Designing a nanobody against rat glutathione S-transferase alpha-1

The target is the C-terminal domain of rat glutathione S-transferase alpha-1: DMKERALIDMYTEGILDLTEMIMQLVICPPDQKEAKTALAKDRTKNRYLPAFEKVLKSHGQDYLVGNRLTRVDIHLLELLLYVEEFDASLLTSFPLLKAFKSRISSLPNVKKFLQPGSQRKLPV

The starting nanobody, numbered sequentially like the target, is: EVQLVESGGGLVQPGRSLTLSCAASGFTSGVFVAGWYRQAPGKQRELVAAISRGSTNYADSVKGRFTISRDNAKNSIYLQMNSLRPEDTALYYCAAYSRDSRRLYWGQGTQVTVSS

The two are predicted to dock like this:
């Protein structure tokens, strides 16, 4: 429905914003890298992860939108895996997101999607 | 397969302008973060400019003179270089970071020579 599509789009944009904030550190002027790393960690811990933890807490369901797997869950999983590689300590205060990461990554069709070289298409 | 192909380099006089282009192909999700680096003879490769969805960053030595941009429809990244100086002489490389493979890709480079 239109409400669910709007939520999926909104959450996707937030996930991609944080993803790029972290990934831009790969292509970053050396004199700006320390400050940008600190900003990325701050925004992860204090803005983005709390917002998505709150979404999961608000409905108590296994997925972000509509109580079913959608593309935004895959985007969030990818972000959480990258956050873990970036600084695993950032996840310690977010038990619902940690559970989400384990739950979604264990789904059979998601495992296929995450393999190197996959086309990143969801079975939806 | 991922490829980055630079073009637009050449010999130009000081004070003139030049536009570098980088055509990206083989990215399944599109280019996520990209930039231009340069390497002068005897020097280390240095970042000149970077671009993401919402921001640009520049080395202090080129700020105000160079502009990085992207055209998502053409999968291309550009570097507009104005007020060129002999110190800008270098081999310029396009770089892009792929979300899908989580690795940095490089082009072959295009030479820019600024001299009288």
């Amino acid at each position: 429905d239109m409400k669910e599509r709007a939520l999926i789009d909104m959450y996707t944009e937030g996930i991609l914003d944080l993803t790029e904030m972290i990934m831009q550190l790969v292509i970053c002027p050396p004199d700006q890298k320390e400050a940008k790393t600190a900003l990325a960690k701050d925004r992860t811990k204090n803005r983005y992860l709390p917002a998505f933890e709150k979404v999961l807490k608000s409905h108590g369901q296994d997925y972000l939108v509509g109580n079913r797997l959608t593309r935004v869950d895959i985007h969030l999983l990818e972000l959480l895996l990258y956050v873990e590689e970036f600084d695993a300590s950032l996840l310690t205060s977010f038990p619902l997101l940690k559970a989400f990461k384990s739950r979604i990554s264990s789904l059979p069709n998601v495992k296929k999607f995450l393999q190197p070289g996959s086309q990143r298409k969801l079975p939806v | 397969e991922v490829q980055l192909v630079e073009s637009g380099g050449g010999l130009v006089q000081p004070g003139r302008s030049l536009t570098l282009s980088c055509a990206a192909s083989g990215f399944t999700s599109g280019v996520f973060v990209a930039g231009w680096y340069r390497q002068a003879p005897g020097k280390q490769r240095e970042l000149v400019a970077a671009i993401s969805r919402g921001s640009t960053n520049y080395a202090d030595s080129v700020k105000g003179r160079f502009t990085i941009s992207r055209d998502n429809a053409k999968n291309s990244i550009y570097l507009q270089m104005n007020s060129l100086r002999p110190e800008d002489t270098a081999l310029y490389y396009c770089a892009a970071y792929s979300r899908d493979s989580r690795r940095l890709y490089w082009g072959q480079g295009t030479q820019v020579t600024v001299s009288s």

All structures and binding outcomes here come from computation, not from measurement.

The Tyr97Leu + Arg99Tyr + Arg102Val candidate is predicted to bind the target far worse. In the starting binder, Tyr97 hydrogen-bonds to target Tyr82, Arg99 rests against target Met23, and Arg102 forms a salt bridge with target Glu85. Leucine and valine cannot make those polar links, which may explain the loss, but the new complex cannot be modelled reliably.

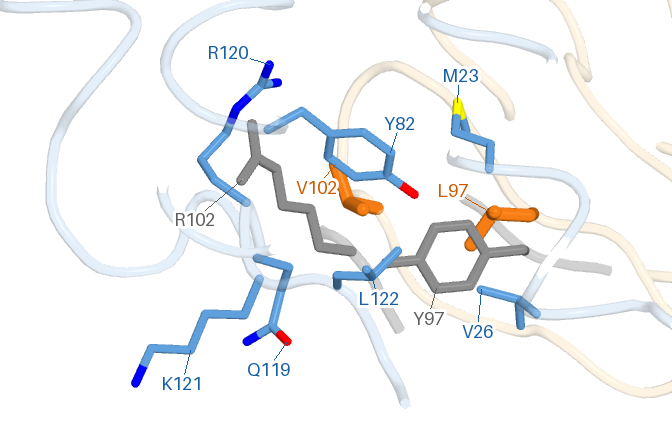
Arg102Val and Tyr97Leu near target Met23, Val26 and Tyr82, with old side chains gray, new ones orange and target residues blue. Each close-up shows one of several predicted models, with close polar atoms joined by dashes; a bond that most other predictions lack is treated as absent in the text.

Under Arg53Gly + Asn57Ser, predicted affinity goes down sharply. Binder Arg53 normally pairs with target Glu13 and Asp17 and leans on Leu16, while binder Asn57 meets target Pro29. No dependable pose emerges, though stripping a positive side chain from an acidic patch is a plausible cause.

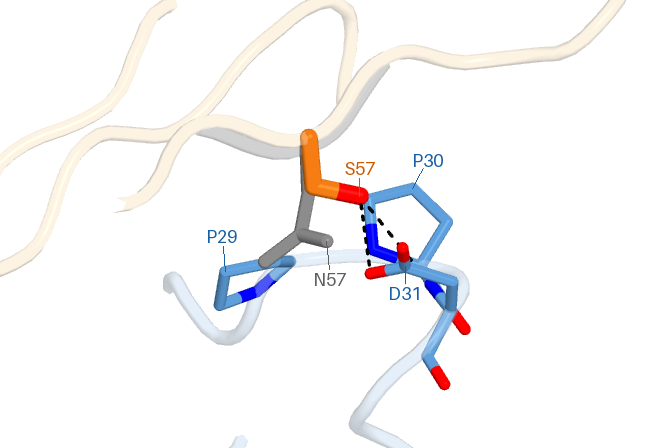
Asn57Ser near target Pro29, Pro30 and Asp31, with the old binder overlaid on the new pose.

Following Arg53Asn + Arg99Ile, the nanobody is expected to bind much more weakly. Its placement is again uncertain. Asparagine lacks the reach and charge that Arg53 offers target Glu13 and Asp17, but isoleucine could also disturb the contact with target Met23.

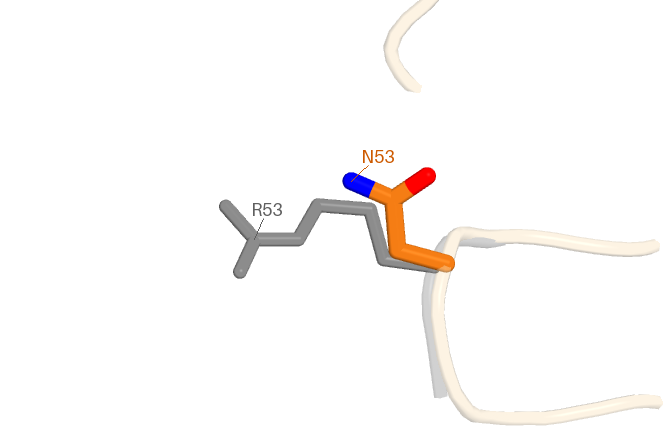
Arg53Asn, with the old binder overlaid on the new pose.

The model estimates that Phe32Tyr + Gly54Leu + Arg99Leu leaves binding about unchanged. Binder Tyr32 gives up target Leu16 and Glu20, Leu54 picks up that glutamate, and Leu99 reaches target Tyr82 as well as Met23. Binder Arg53 trades its salt bridges for a hydrogen bond to the target backbone, so other contacts can apparently stand in for them. The starting sequence remains the working design.

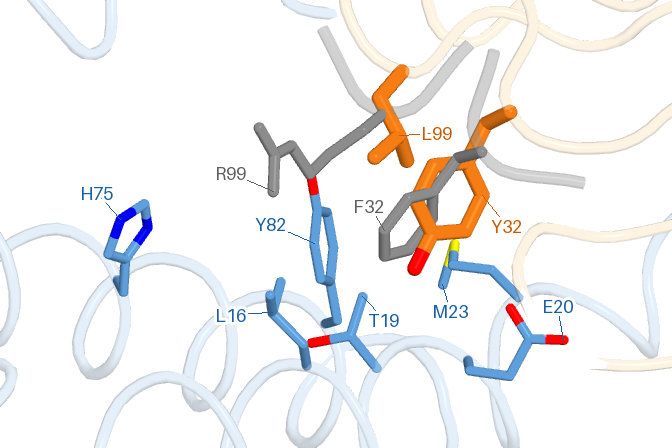
Phe32Tyr and Arg99Leu near target Leu16, Thr19, Glu20, Met23 and Tyr82.

Phe32Tyr + Ser55Thr + Arg99Phe is computed to be a strongly affinity-enhancing change. Where binder Arg99 meets only target Met23, Phe99 lies against Thr19, Met23, Glu78 and Tyr82. Binder Tyr32 and Thr55 merely graze the target, so an aromatic ring covering this helical surface is the likeliest explanation, although it is not tested alone. All three replacements enter the working design.

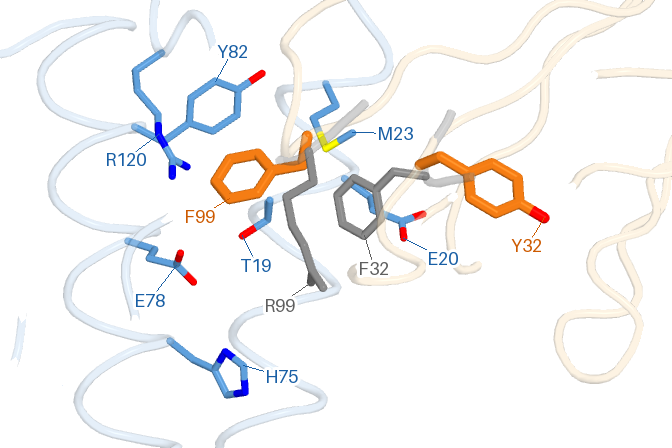
Arg99Phe and Phe32Tyr near target Thr19, Met23, Glu78 and Tyr82.

The Val31Ile + Ser52Gly + Gly54Arg candidate is predicted to bind about equally well. Binder Ile31 touches target Leu16 and Met23 just as valine does, and Arg54 adds salt bridges to target Glu13 and Asp17. Possibly offsetting this, binder Arg70 loses its bridge to target Glu20, and binder Asp100 approaches the similarly charged target Glu78. The replacements are not kept.

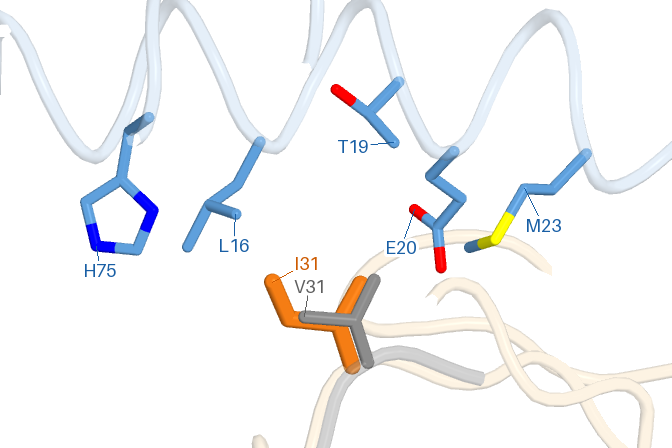
Val31Ile near target Leu16, Thr19 and Met23.

Under Arg53Gly + Phe99Ser + Asp100Leu, modelled affinity falls steeply. There is no trustworthy structure to inspect. Binder Asp100 has no stable contact to lose, so suspicion falls on removing both the charge of Arg53 and the ring of Phe99.

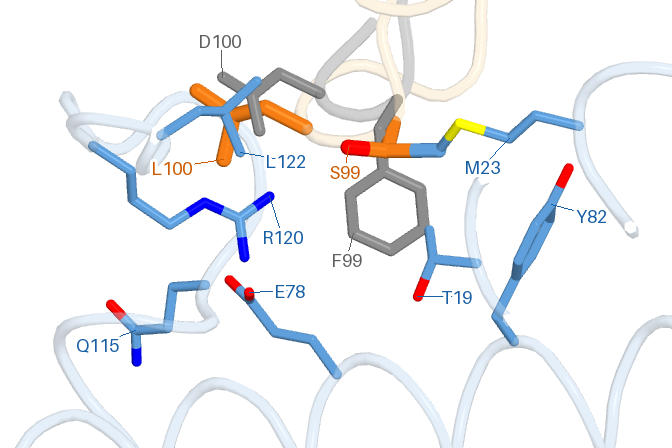
Phe99Ser and Asp100Leu near target Thr19, Met23, Glu78 and Tyr82.

Following Val31Tyr + Ser101Arg, the nanobody is expected to bind about as strongly as before. Binder Tyr31 keeps target Leu16 but loses Met23, while Arg101 finds a new contact at target Pro116. Gains and losses seem to cancel, and the working design stands.

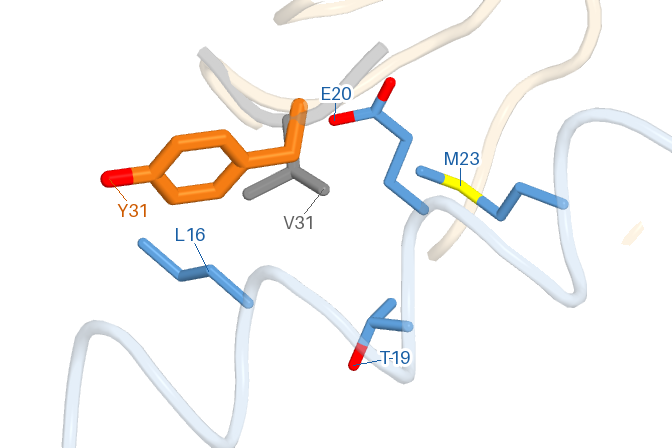
Val31Tyr near target Leu16, Thr19 and Met23.

The model estimates that Ser52His + Phe99Ser greatly diminishes binding. Serine is too small to span target Met23 and Tyr82 as Phe99 does, and histidine may crowd the spot where binder Ser52 skims target Glu20 and Gln24. With the pose unresolved, both reasons remain conjecture.

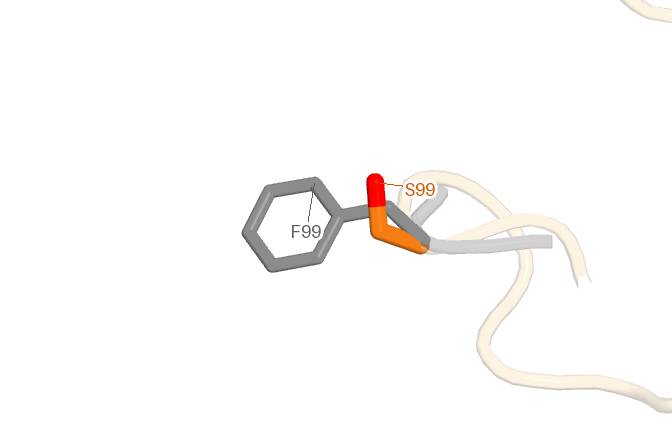
Phe99Ser, with the old binder overlaid on the new pose.

Tyr32Trp + Ser52Arg + Phe99His is computed to be a strongly affinity-reducing change. Binder positions 32 and 52, previously in light contact, become bulkier, and the ring at 99 becomes smaller and more polar. Any of these could hurt, and the model offers no reliable pose to distinguish them.

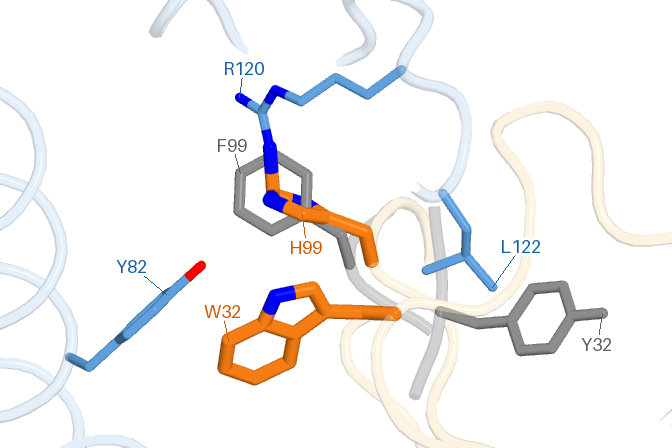
Phe99His and Tyr32Trp near target Tyr82, Arg120 and Leu122, with the old binder overlaid on the new pose.

The Gly30Ser + Ser52Gly + Gly54Arg candidate is predicted to bind better. Binder Arg54 forms a salt bridge with target Asp17 where glycine has no lasting contact, and binder Asn57 gains a hydrogen bond to target Gln32. Yet the same replacements at 52 and 54 bring no gain alongside Val31Ile, and Ser30 makes no stable contact, so the contacts leave the difference unexplained. This candidate becomes the working design.

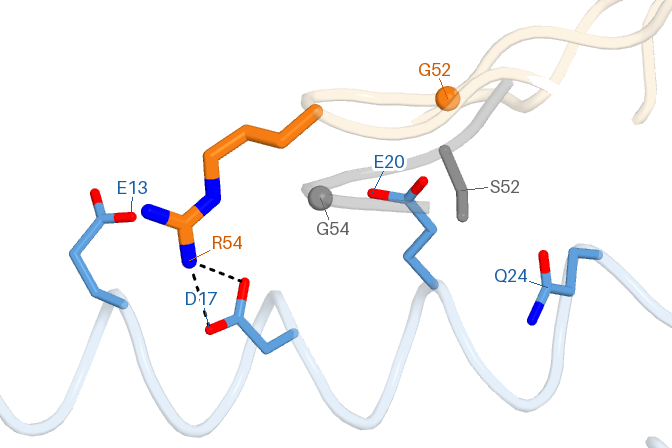
Gly54Arg and Ser52Gly near target Glu13, Asp17, Glu20 and Gln24.

Under Gly52Ser + Arg54Leu + Thr55Ser, predicted affinity holds steady. Binder Leu54 loses the salt bridge but lies along target Asp17, Glu20 and Met21, and the hydrogen bond from position 55 moves from target Glu20 to Gln24. Packing may therefore substitute for charge at 54. Nothing is carried forward.

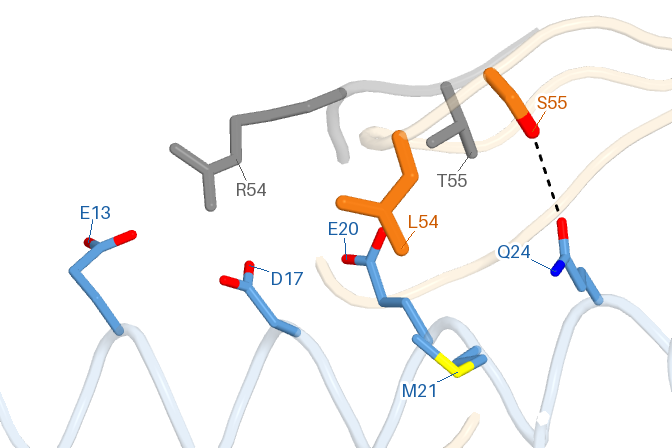
Arg54Leu and Thr55Ser near target Asp17, Glu20, Met21 and Gln24.

Following Thr28His + Tyr97Met, the nanobody is expected to bind far more weakly. Binder position 28 only brushes target Gln119 with either side chain. Met97 keeps target Met23 and Val26, but both it and binder Leu47 lose target Ile27. This suggests that the broad tyrosine ring seats this hydrophobic patch better than a flexible chain does.

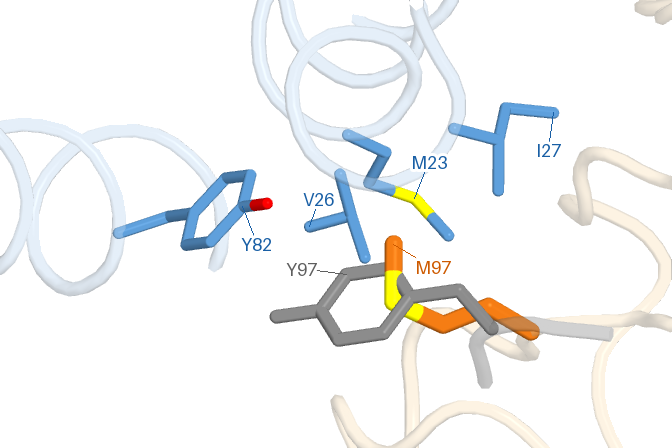
Tyr97Met near target Met23, Val26, Ile27 and Tyr82.

The model estimates that Tyr32Trp + Gly52Tyr + Tyr97Ser severely diminishes binding. Binder Trp32 and Tyr52 both gain contacts, but Ser97 loses target Ile27 and hardly reaches Met23 and Val26, while binder Phe99 leaves target Thr19 and Met23. Added contacts elsewhere apparently cannot repay damage to the hydrophobic center.

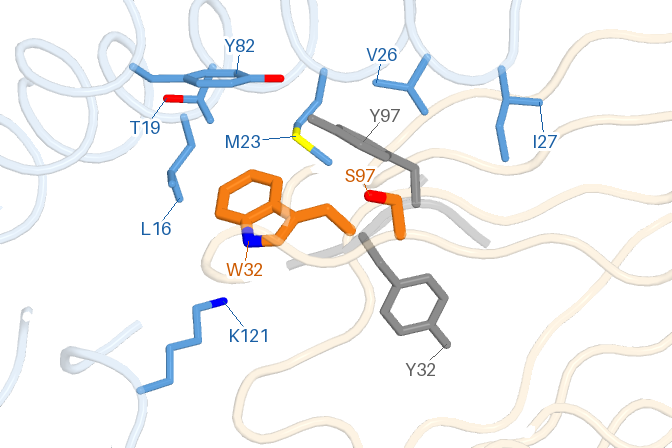
Tyr97Ser and Tyr32Trp near target Leu16, Thr19, Met23, Val26 and Ile27.

Val31Tyr + Arg54Leu + Phe99Arg is computed to be an affinity-reducing change. Binder Tyr31 meets target Leu16 instead of Met23, and Leu54 drops the bridge to target Asp17. Arg99 retains the neighbors of phenylalanine and even pairs with target Glu78. Since Tyr31 and Leu54 each appear in neutral candidates, the cost may lie in partly burying a charge at 99.

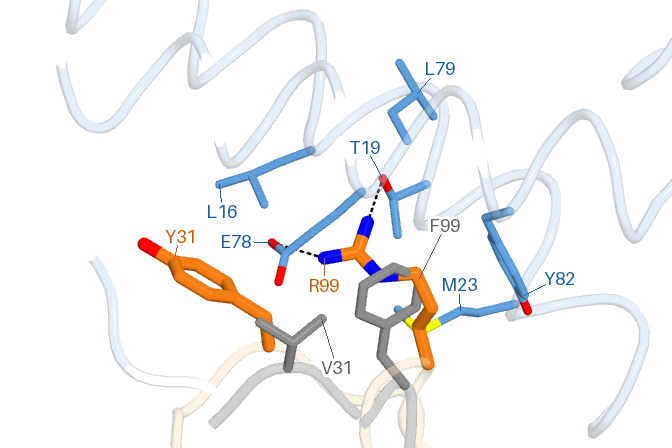
Phe99Arg and Val31Tyr near target Leu16, Thr19, Met23, Glu78 and Tyr82.

The Val31Met + Arg54Lys candidate is predicted to bind better. Binder Val31 touches only target Met23, whereas the longer Met31 also reaches Leu16 and Thr19. Lys54 pairs with target Glu13 as well as Asp17 and makes a backbone hydrogen bond to Glu20, and binder Tyr97 regains its hydrogen bond to target Tyr82. Either replacement could be responsible, and both enter the working design.

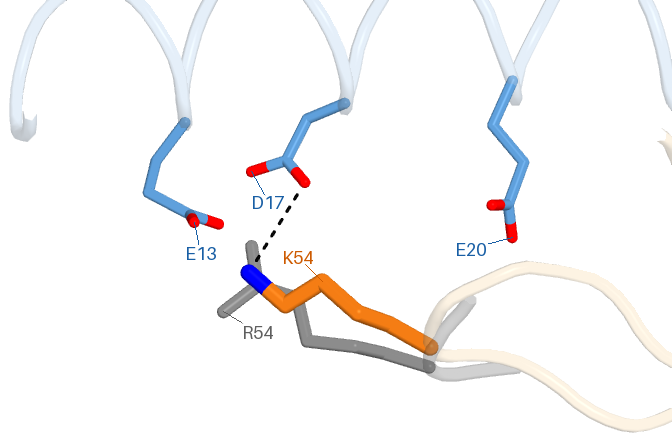
Arg54Lys near target Glu13, Asp17 and Glu20.

Under Met31Val + Gly52Ser + Arg103Lys, modelled affinity stays about level. Binder Val31 exchanges target Leu16 and Thr19 for Leu122, Ser52 settles against target Glu20, and position 103 still makes no stable contact. Methionine at 31 thus seems dispensable in this setting. The working design is unchanged.

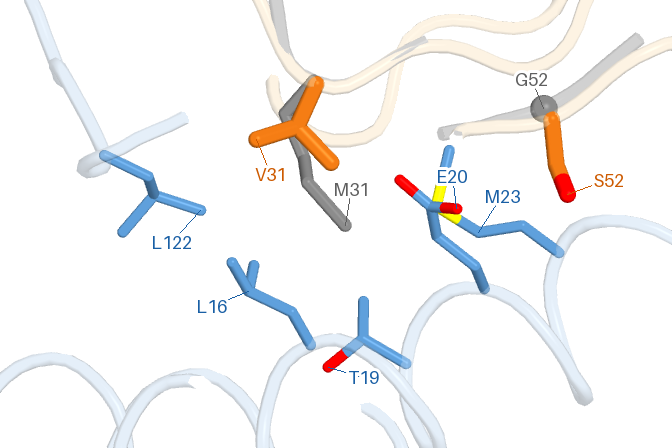
Met31Val and Gly52Ser near target Leu16, Thr19, Glu20, Met23 and Leu122.

Following Met31Phe + Tyr97Ile + Arg102Phe, the nanobody is expected to bind much more weakly. Binder Phe31 has no lasting contact, and Ile97 loses target Ile27 and the hydrogen bond to Tyr82. Phe102 spreads over target Met23, Tyr82 and Arg120 through Pro123 but forfeits the Glu85 salt bridge. The result fits an important role for binder Tyr97 without isolating it.

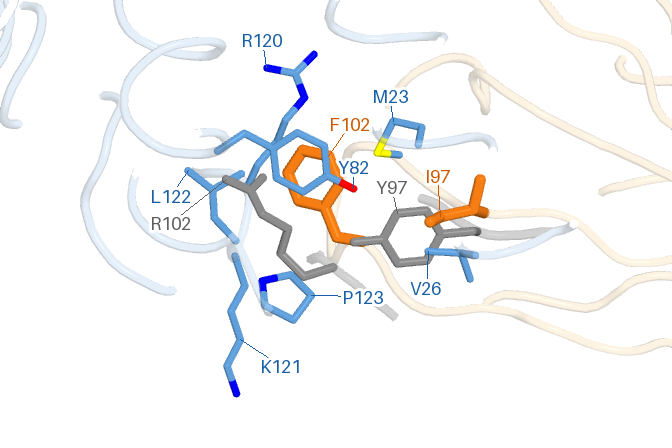
Arg102Phe and Tyr97Ile near target Met23, Val26, Tyr82 and Arg120 through Pro123.

The best design overall carries Gly30Ser + Val31Met + Phe32Tyr + Ser52Gly + Gly54Lys + Ser55Thr + Arg99Phe. Its interface is modelled with confidence, and it is predicted to bind far better than the start: EVQLVESGGGLVQPGRSLTLSCAASGFTSSMYVAGWYRQAPGKQRELVAAIGRKTTNYADSVKGRFTISRDNAKNSIYLQMNSLRPEDTALYYCAAYSFDSRRLYWGQGTQVTVSS

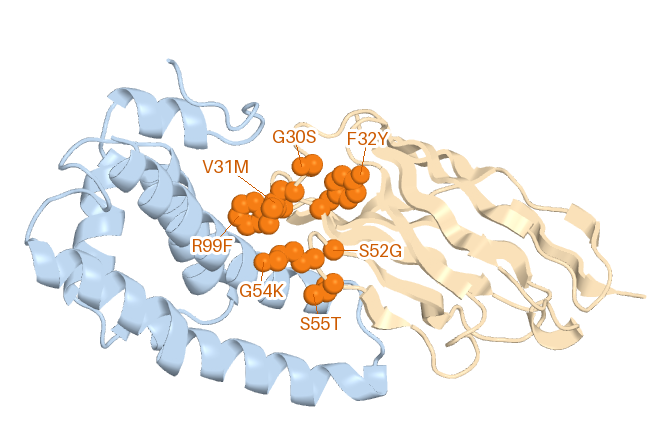
The whole final complex, with the target pale blue, the binder pale orange and side chains that differ from the start as orange spheres.

The predictions favor a binder that covers target Met23, Val26, Ile27 and Tyr82 with aromatic side chains, namely tyrosine at 97 and phenylalanine at 99. Binder Val33, Tyr37, Leu47 and Leu104 surround target Ile27, and a nonaromatic, hydrophobic residue such as methionine or valine suits position 31.

Around that center, they favor complementary charge: binder Arg53 and Lys54 facing target Glu13 and Asp17, and binder Arg102 facing target Glu85. Position 54 also accommodates arginine or leucine, while 52 does best as glycine or serine. They disfavor replacing Arg53 or Tyr97, putting a polar or charged residue at 99, and adding bulk at 52, though each of these lessons rests on replacements made in combination.